The target is a single-stranded DNA-binding protein from a Saprospiraceae bacterium, and the binder is a 64-residue minibinder.

Target sequence: MVSFKNKVQLIGYIGQEVQLRKLNNGTSVATISLATNNSYKKANGEVVKTTDWHTLIAWGRTAELFHELTGKGKQVAICGQLRYNTYNDKNGKPQRTTQIFVQEFLVLSPADKHSSK

Starting binder: GPSDDYSAVLRFRRGRLVSVELSGLSDDGFRVRANLEDYSDAKRRRILAFFRRNFPDAEEEYDD

Structure prediction before any mutation:
């Protein structure tokens, strides 16, 4: 169970193919792009829709399961932790990324599709 | 051994894999659950083979 110290819970859609790779020590790592959609109503009644993109990271068996059980367009619920990494880019400038380390996930079935027939 | 690190259940309806559930039993515990009813038969067969290869102690539950 994820503690109150650092807990993230999201429900969203997988945005691109899950990328699975193995580290030199044999540990699997998965990188997942997750979209969460939001809408709100303006004072004039207009509905505005927005999308936030999140980077999820999974290791080991969780990574292999995520890669095997999900794919682009699948809806998932995840629990995990916020983590921050710093690195220097090709120009030597420091960059900071925010990632979510996945601890658990649930694959949801789409209830309905509005896209193409 | 590796089999001591998990509890896994594969559920079948009329001979078709319809869901999987996996829980880690170690201190690093994790939980995965997937409903597979809207997956293609080919994808369900690949997932079944994956689970039988990697989680050989998984319980198999059959629904009439």
């Amino acid at each position: 169970m994820v503690s109150f110290k650092n807990k993230v819970q999201l429900i969203g859609y997988i945005g691109q193919e899950v990328q699975l790779r193995k580290l030199n020590n044999g540990t699997s790592v998965a990188t997942i792009s997750l979209a969460t959609n939001n809408s709100y109503k303006k004072a004039n009644g207009e509905v505005v829709k927005t999308t936030d993109w999140h980077t999820l990271i999974a290791w080991g068996r969780t990574a292999e399961l995520f890669h095997e059980l999900t794919g682009k367009g699948k809806q998932v619920a995840i629990c995990g932790q916020l983590r921050y990494n710093t690195y220097n880019d090709k120009n030597g400038k420091p960059q900071r990324t925010t990632q979510i380390f996945v601890q658990e996930f649930l694959v949801l079935s789409p209830a309905d599709k509005h896209s193409s027939k | 051994g590796p089999s001591d690190d998990y509890s896994a259940v594969l559920r079948f309806r009329r001979g078709r894999l319809v869901s999987v559930e996996l829980s880690g039993l170690s201190d690093d515990g994790f939980r995965v659950r997937a409903n597979l009813e809207d997956y293609s038969d080919a994808k369900r067969r690949r997932i079944l083979a994956f689970f039988r290869r990697n989680f050989p102690d998984a319980e198999e539950e059959y629904d009439d």

The site pairs a target helix, bearing Arg61, Leu65, Glu68 and Leu69, with an exposed strand running through Phe105 and Val107. The binder lays its third strand alongside that strand and its helix against the target's helix. All structures and binding effects here are computed, not measured. Each mutant is built on the parent sequence, the best binder so far.

Problem: Relative to the starting binder, would glutamate in place of Leu25, methionine in place of Asp28 and arginine in place of Lys43 be expected to raise or lower binding?

Solution: Raise it, most likely. On the binder's helix, Arg43 keeps lysine's hydrogen bond to the backbone of target Glu68 and also reaches that of Thr70. In a loop, Met28 settles against target Ala77, Ile78 and Cys79, nonpolar company that aspartate never engaged. Position 25 makes no lasting contact either way, while binder Asp27 gains a salt bridge to target Lys7. The credit cannot be divided, and all three mutations enter the parent sequence.

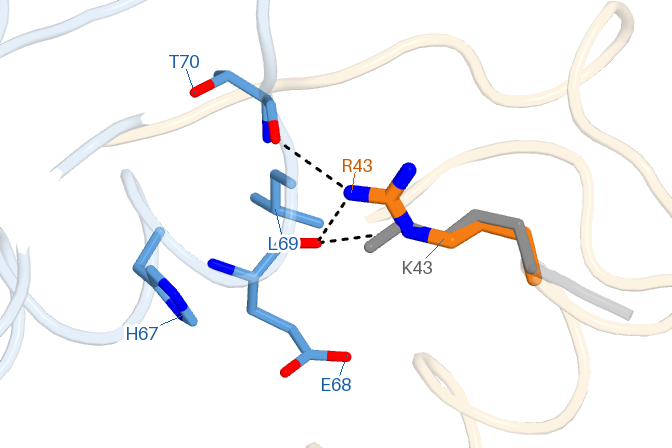
Arginine (orange, new) in place of Lys43 (gray, old), beside target Glu68, Leu69 and Thr70 (blue). In every panel, a dashed line is a polar contact in that particular model; the discussion ignores those that don't recur across predictions.

Problem: Can a mutant with lysine in place of Arg33 and methionine in place of Phe55 out-bind the parent sequence?

Solution: No, it is predicted to fall far short, and no reliable bound arrangement emerges. In the parent, Arg33 pairs its backbone with target Phe105 and Val107 and leans on Leu106, while the loop residue Phe55 covers Arg61 and Leu65. Lysine could make the same backbone bonds, so the loss may lie in side-chain packing at either position.

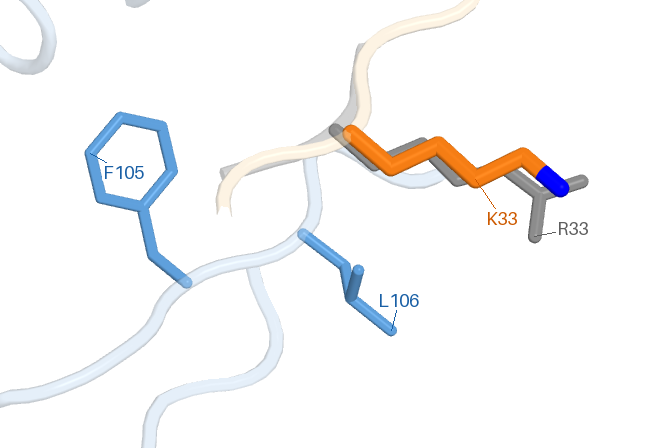
Lysine in place of Arg33, near target Phe105 and Leu106.

Problem: Do asparagine in place of Asp27, tryptophan in place of Phe30 and arginine in place of Tyr39 make the binder less effective?

Solution: Yes, much less effective in the prediction. Asn27 gives up the salt bridge to target Lys7, and the ring at strand position 30 moves from target Leu106 to Arg61 and Leu65. In its loop, Arg39 keeps tyrosine's hydrogen bond to the target Leu69 backbone but brings positive charge close to Lys74. Repulsion there is a plausible contributor.

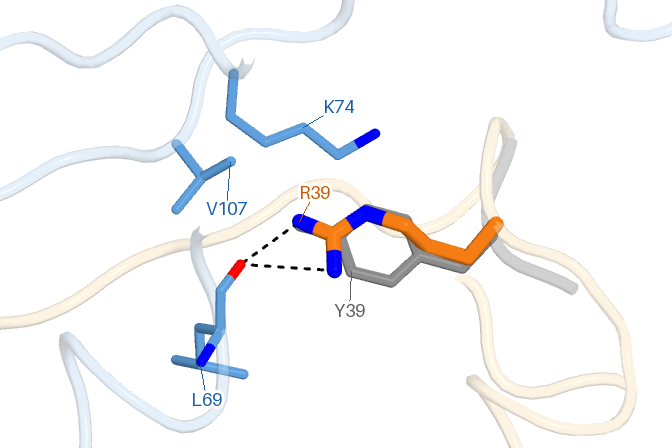
Arginine in place of Tyr39, with target Leu69, Lys74 and Val107.

Problem: With histidine in place of Val20, valine in place of Ala34 and tyrosine in place of Ile47, is the binder a weaker or stronger partner?

Solution: Far weaker, it appears from the model, which cannot place it with confidence. In the parent, strand residue Val20 and helix residue Ile47 both rest on target Leu69, and Ala34 on Val107. Every replacement is larger and two add polar groups, so they may crowd a snug, greasy patch.

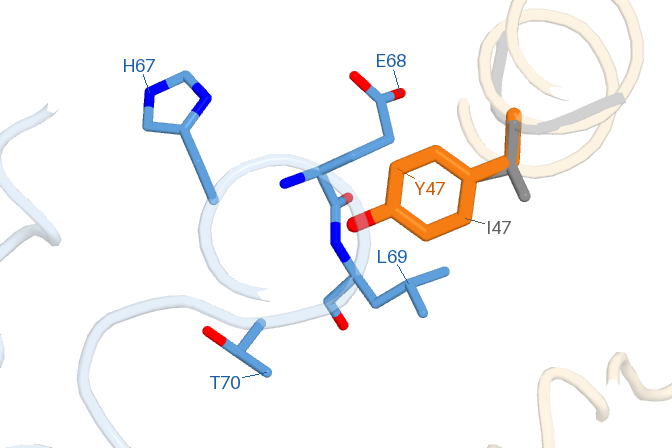
Tyrosine in place of Ile47, laid onto the earlier pose near target Glu68 and Leu69.

Problem: Is a mutant with isoleucine in place of Val32, glutamate in place of Tyr39 and arginine in place of Phe50 a stronger or weaker binder than the parent?

Solution: Much weaker by computation, with no trustworthy docked structure. Val32 ordinarily fits against target Leu65 and Phe105, Tyr39 against Lys74, and Phe50 along the target helix at Glu64, Leu65 and Glu68. The new charges look complementary to their neighbours, but they may be poor substitutes for broad rings, or isoleucine may not fit.

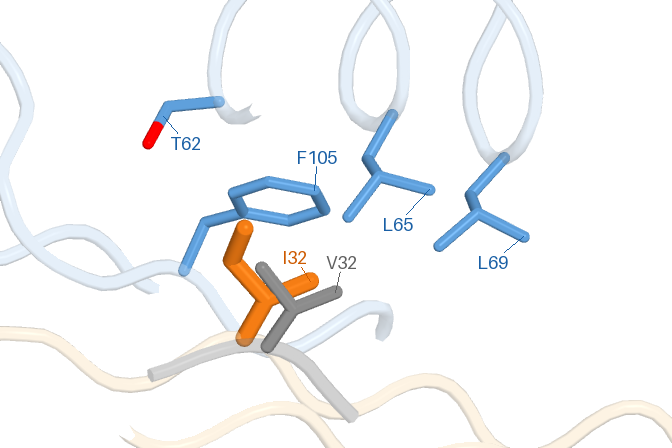
Isoleucine in place of Val32, among target Leu65, Leu69 and Phe105.

Problem: What do glycine in place of Asp5 and proline in place of Asp27 do to affinity?

Solution: They lower predicted affinity sharply. Loop position 5 has no regular partner before or after. Pro27 loses aspartate's salt bridge to target Lys7 and its backbone hydrogen bond to Glu104, and binder Met28 slips off target Ile78. Proline restricts the backbone and glycine loosens it, so altered loop shape may be involved.

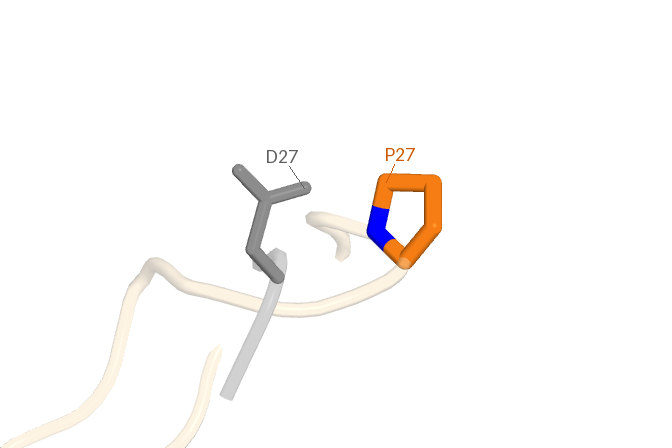
Proline in place of Asp27, with the old binder laid onto the new pose and no target residue close enough to draw.

Problem: Would alanine in place of Leu22 and proline in place of Gly29 be expected to raise or lower binding?

Solution: Raise it, most likely. Strand position 22 only grazes target Leu65 with either side chain, and Pro29 merely brushes Met1 and Gln103. Next door, however, binder Phe30 now lies on target Arg61 and Leu65, and binder Arg31 on Glu104. Proline may stiffen the approach to the third strand, though it is not tested alone. Asp27 loses its bonds to Lys7 and Glu104, so these seem dispensable. Both mutations are carried forward.

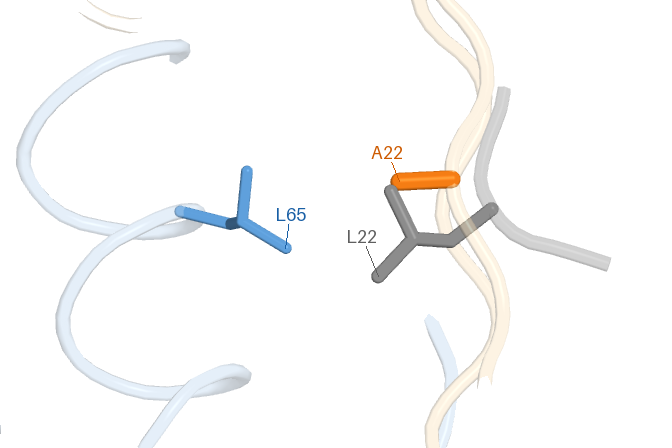
Alanine in place of Leu22, near target Leu65.

Problem: Can a mutant with serine in place of Pro2 and glycine in place of Ser26 out-bind the parent?

Solution: No, the prediction is roughly a tie. Both are loop positions with no sustained hold on the target in either design, which may explain the indifference. The parent sequence stays as it is.

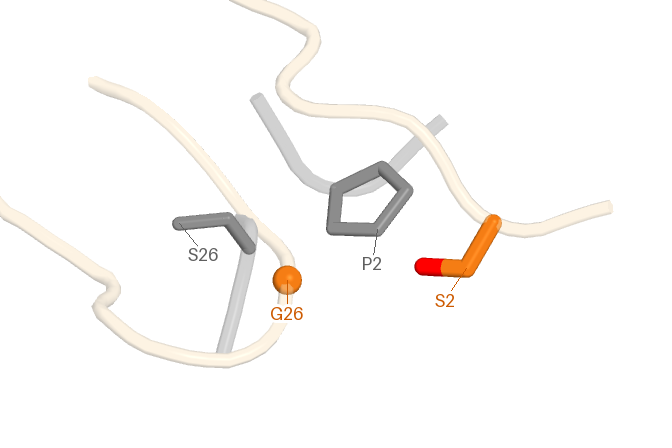
Serine in place of Pro2 and glycine in place of Ser26, with the old binder laid onto the new pose and no target residue close enough to draw.

Problem: Do leucine in place of Arg44 and glutamine in place of Arg46 make the binder less effective?

Solution: No, more effective as modelled. Both sit on the binder's helix, where position 44 stays clear of the target and position 46 just skims Glu68, before and after. Elsewhere, binder Asn35 extends the strand pairing by bonding to the target Val107 backbone, while Arg31 loses a salt bridge to target Glu104 and Arg43 its bond to Thr70. The mutated residues' own contacts do not explain the gain. Both join the parent sequence.

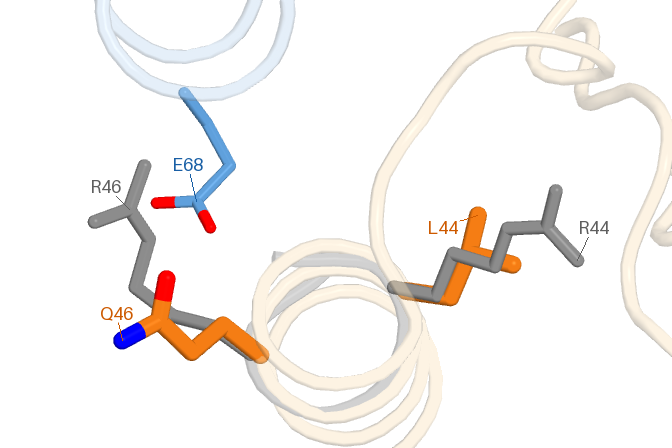
Glutamine in place of Arg46 and leucine in place of Arg44, with target Glu68.

Problem: With tyrosine in place of Arg33 and glutamine in place of Tyr39, is the binder a weaker or stronger partner?

Solution: Far weaker, the computation suggests, and its position on the target is uncertain. The mutations strike both the strand that pairs with target Phe105 and Val107 and the ring that spans Leu69 and Lys74. Glutamine offers less flat surface than tyrosine, but either change could be responsible.

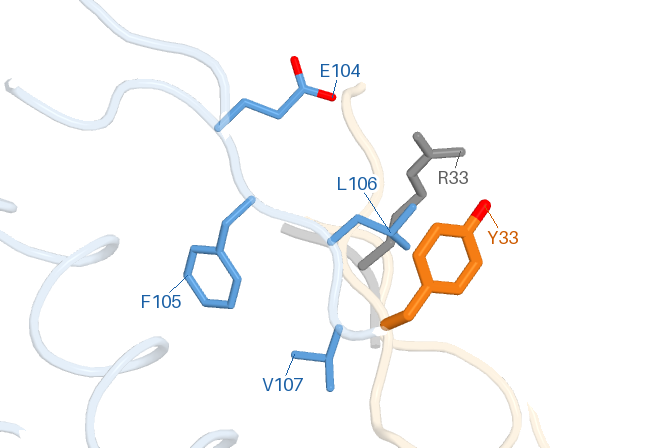
Tyrosine in place of Arg33, laid onto the earlier pose beside target Glu104 through Val107.

Problem: Is a mutant with asparagine in place of Asp38 and glutamate in place of Phe51 a stronger or weaker binder?

Solution: Much weaker in the model. Loop position 38 lets go of target Pro110. On the binder's helix, Phe51 sits firmly on target Leu65, whereas glutamate only glances off Leu65 and Leu69. A carboxylate is probably costly beside these leucines, which cannot replace the water it sheds.

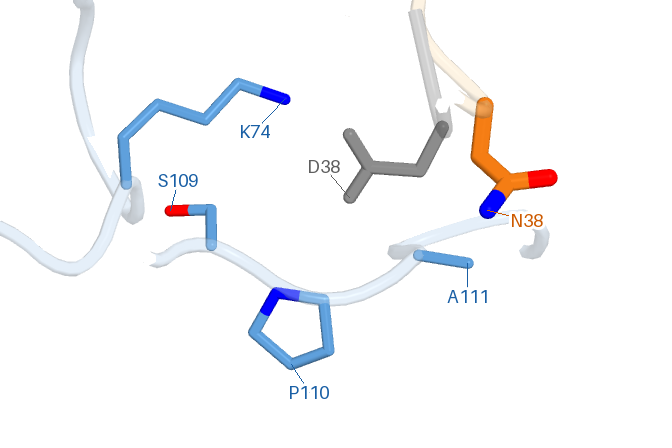
Asparagine in place of Asp38, near target Lys74, Ser109 and Pro110.

Problem: What do alanine in place of Phe30 and leucine in place of Phe51 do to affinity?

Solution: They greatly lower computed affinity. Ala30 no longer reaches target Arg61 or Leu65, and Leu51 hardly meets Leu65. The binder shifts, and its Val20 leaves target Leu69. Both replacements are nonpolar, which suggests that this patch needs bulk as well as greasiness.

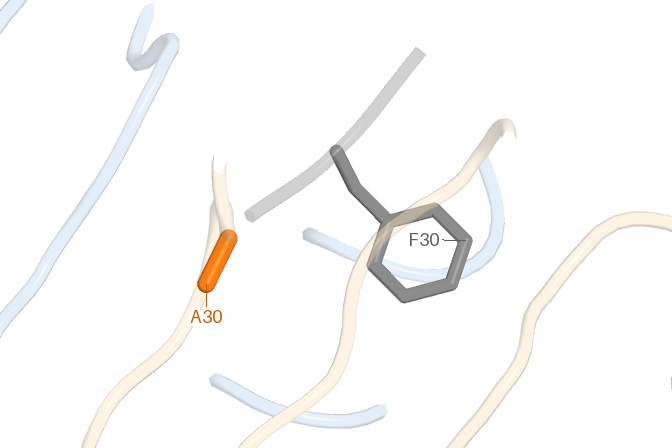
Alanine in place of Phe30, with the old binder laid onto the new pose and no target residue close enough to draw.

Problem: Would glutamine in place of Arg43, with tyrosines in place of Phe51 and Phe55, be expected to raise or lower binding?

Solution: Lower it, most likely. Both tyrosines keep the packing on target Leu65, and Tyr55 on Arg61, but Gln43 drops the hydrogen bond to the Glu68 backbone. Binder Phe50 and Asn54 also lose touch with target Glu64 and Arg61, respectively. Keeping the rings may limit the damage.

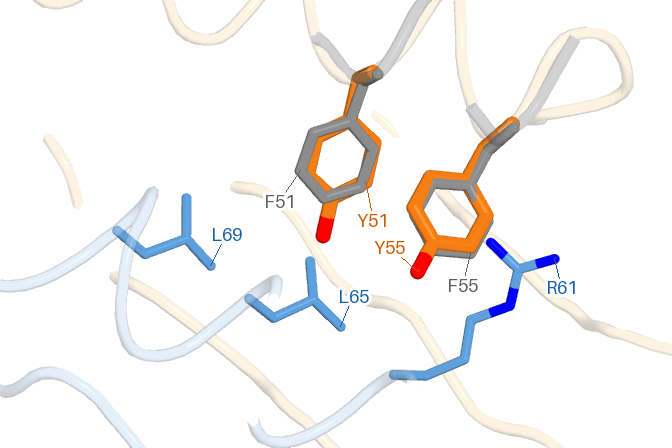
Tyrosines in place of Phe55 and Phe51, with target Arg61, Leu65 and Leu69.

Problem: Can a mutant with alanine in place of Val20, aspartate in place of Met28 and lysine in place of Arg43 out-bind the parent?

Solution: No, it is predicted to trail badly. The binder moves, and Ala20 comes away from target Leu69, Asp28 from Thr27 and Trp59 (where methionine now rests in the parent), and Lys43 from Glu68. Lysine makes that hydrogen bond in the starting binder, so its loss here may follow from the movement.

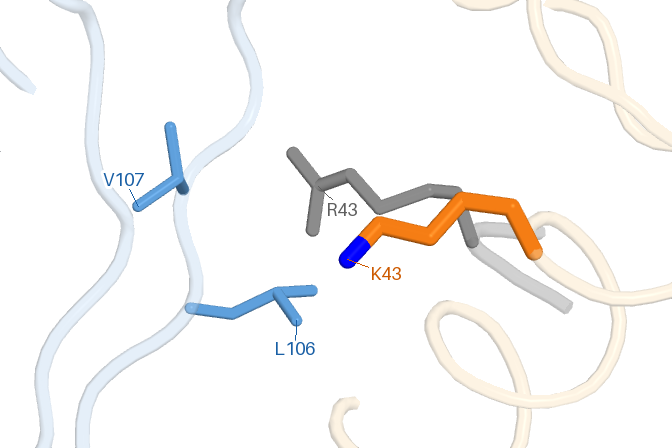
Lysine in place of Arg43, with the old binder laid onto the new pose and target Leu106 and Val107 shown.

Problem: Do phenylalanine in place of Tyr6 and serine in place of Arg43 make the binder less effective?

Solution: Yes, far less effective by prediction. Loop position 6 gains only a faint touch on target Arg61, while Ser43 loses the bond to the Glu68 backbone. Serine is probably too short, and it lacks the positive charge that suits the carbonyls at the end of a helix.

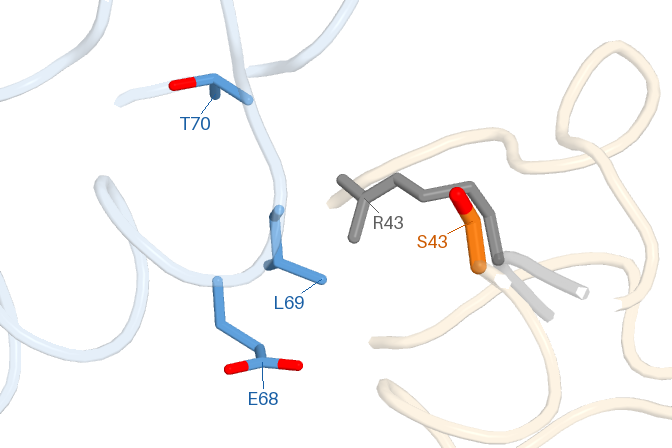
Serine in place of Arg43, near target Glu68, Leu69 and Thr70.

Problem: With leucine in place of Glu25 and alanine in place of Val32, is the binder a weaker or stronger partner?

Solution: Much weaker, it appears from the model. Position 25 remains unengaged and Ala32 still meets target Leu65 and Phe105, yet the binder shifts. The contacts give no clear cause, though alanine may underfill the space and is a poorer strand former than valine.

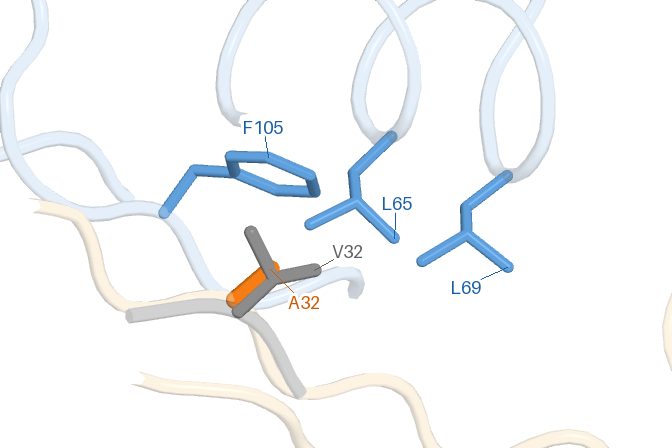
Alanine in place of Val32, among target Leu65, Leu69 and Phe105.

The best design overall carries Ala22, Glu25, Met28, Pro29, Arg43, Leu44 and Gln46. It is predicted to bind far better than the starting binder, with a confidently modelled interface.

Final binder: GPSDDYSAVLRFRRGRLVSVEASGESDMPFRVRANLEDYSDARLRQILAFFRRNFPDAEEEYDD

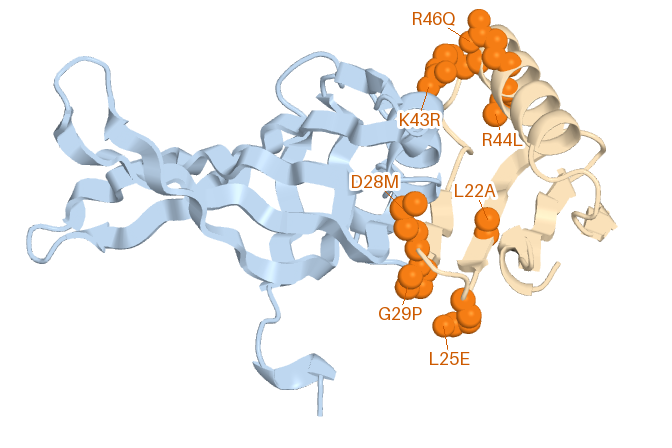
The final complex, with the target pale blue, the binder pale orange and the side chains that differ from the start as orange spheres.

The predictions favor a binder that pairs its backbone with target Phe105 and Val107, through Arg31, Arg33 and Asn35, while covering the neighbouring helix with closely fitted nonpolar groups. They favor phenylalanines at binder positions 30, 50, 51 and 55 along target Arg61 to Glu68, compact Val32 and Ala34 against the target strand, and Val20 and Ile47 on Leu69. At the rim, they prefer Met28 by target Trp59, Tyr39 by Lys74, and a long, positive side chain at 43, ideally arginine, reaching the Glu68 backbone.

They disfavor shrinking or charging the aromatic cluster, resizing the compact nonpolar residues, replacing Arg33 or Tyr39, and shortening residue 43. Since every mutant combines mutations, these preferences are inferences, and none rests on a change tested alone.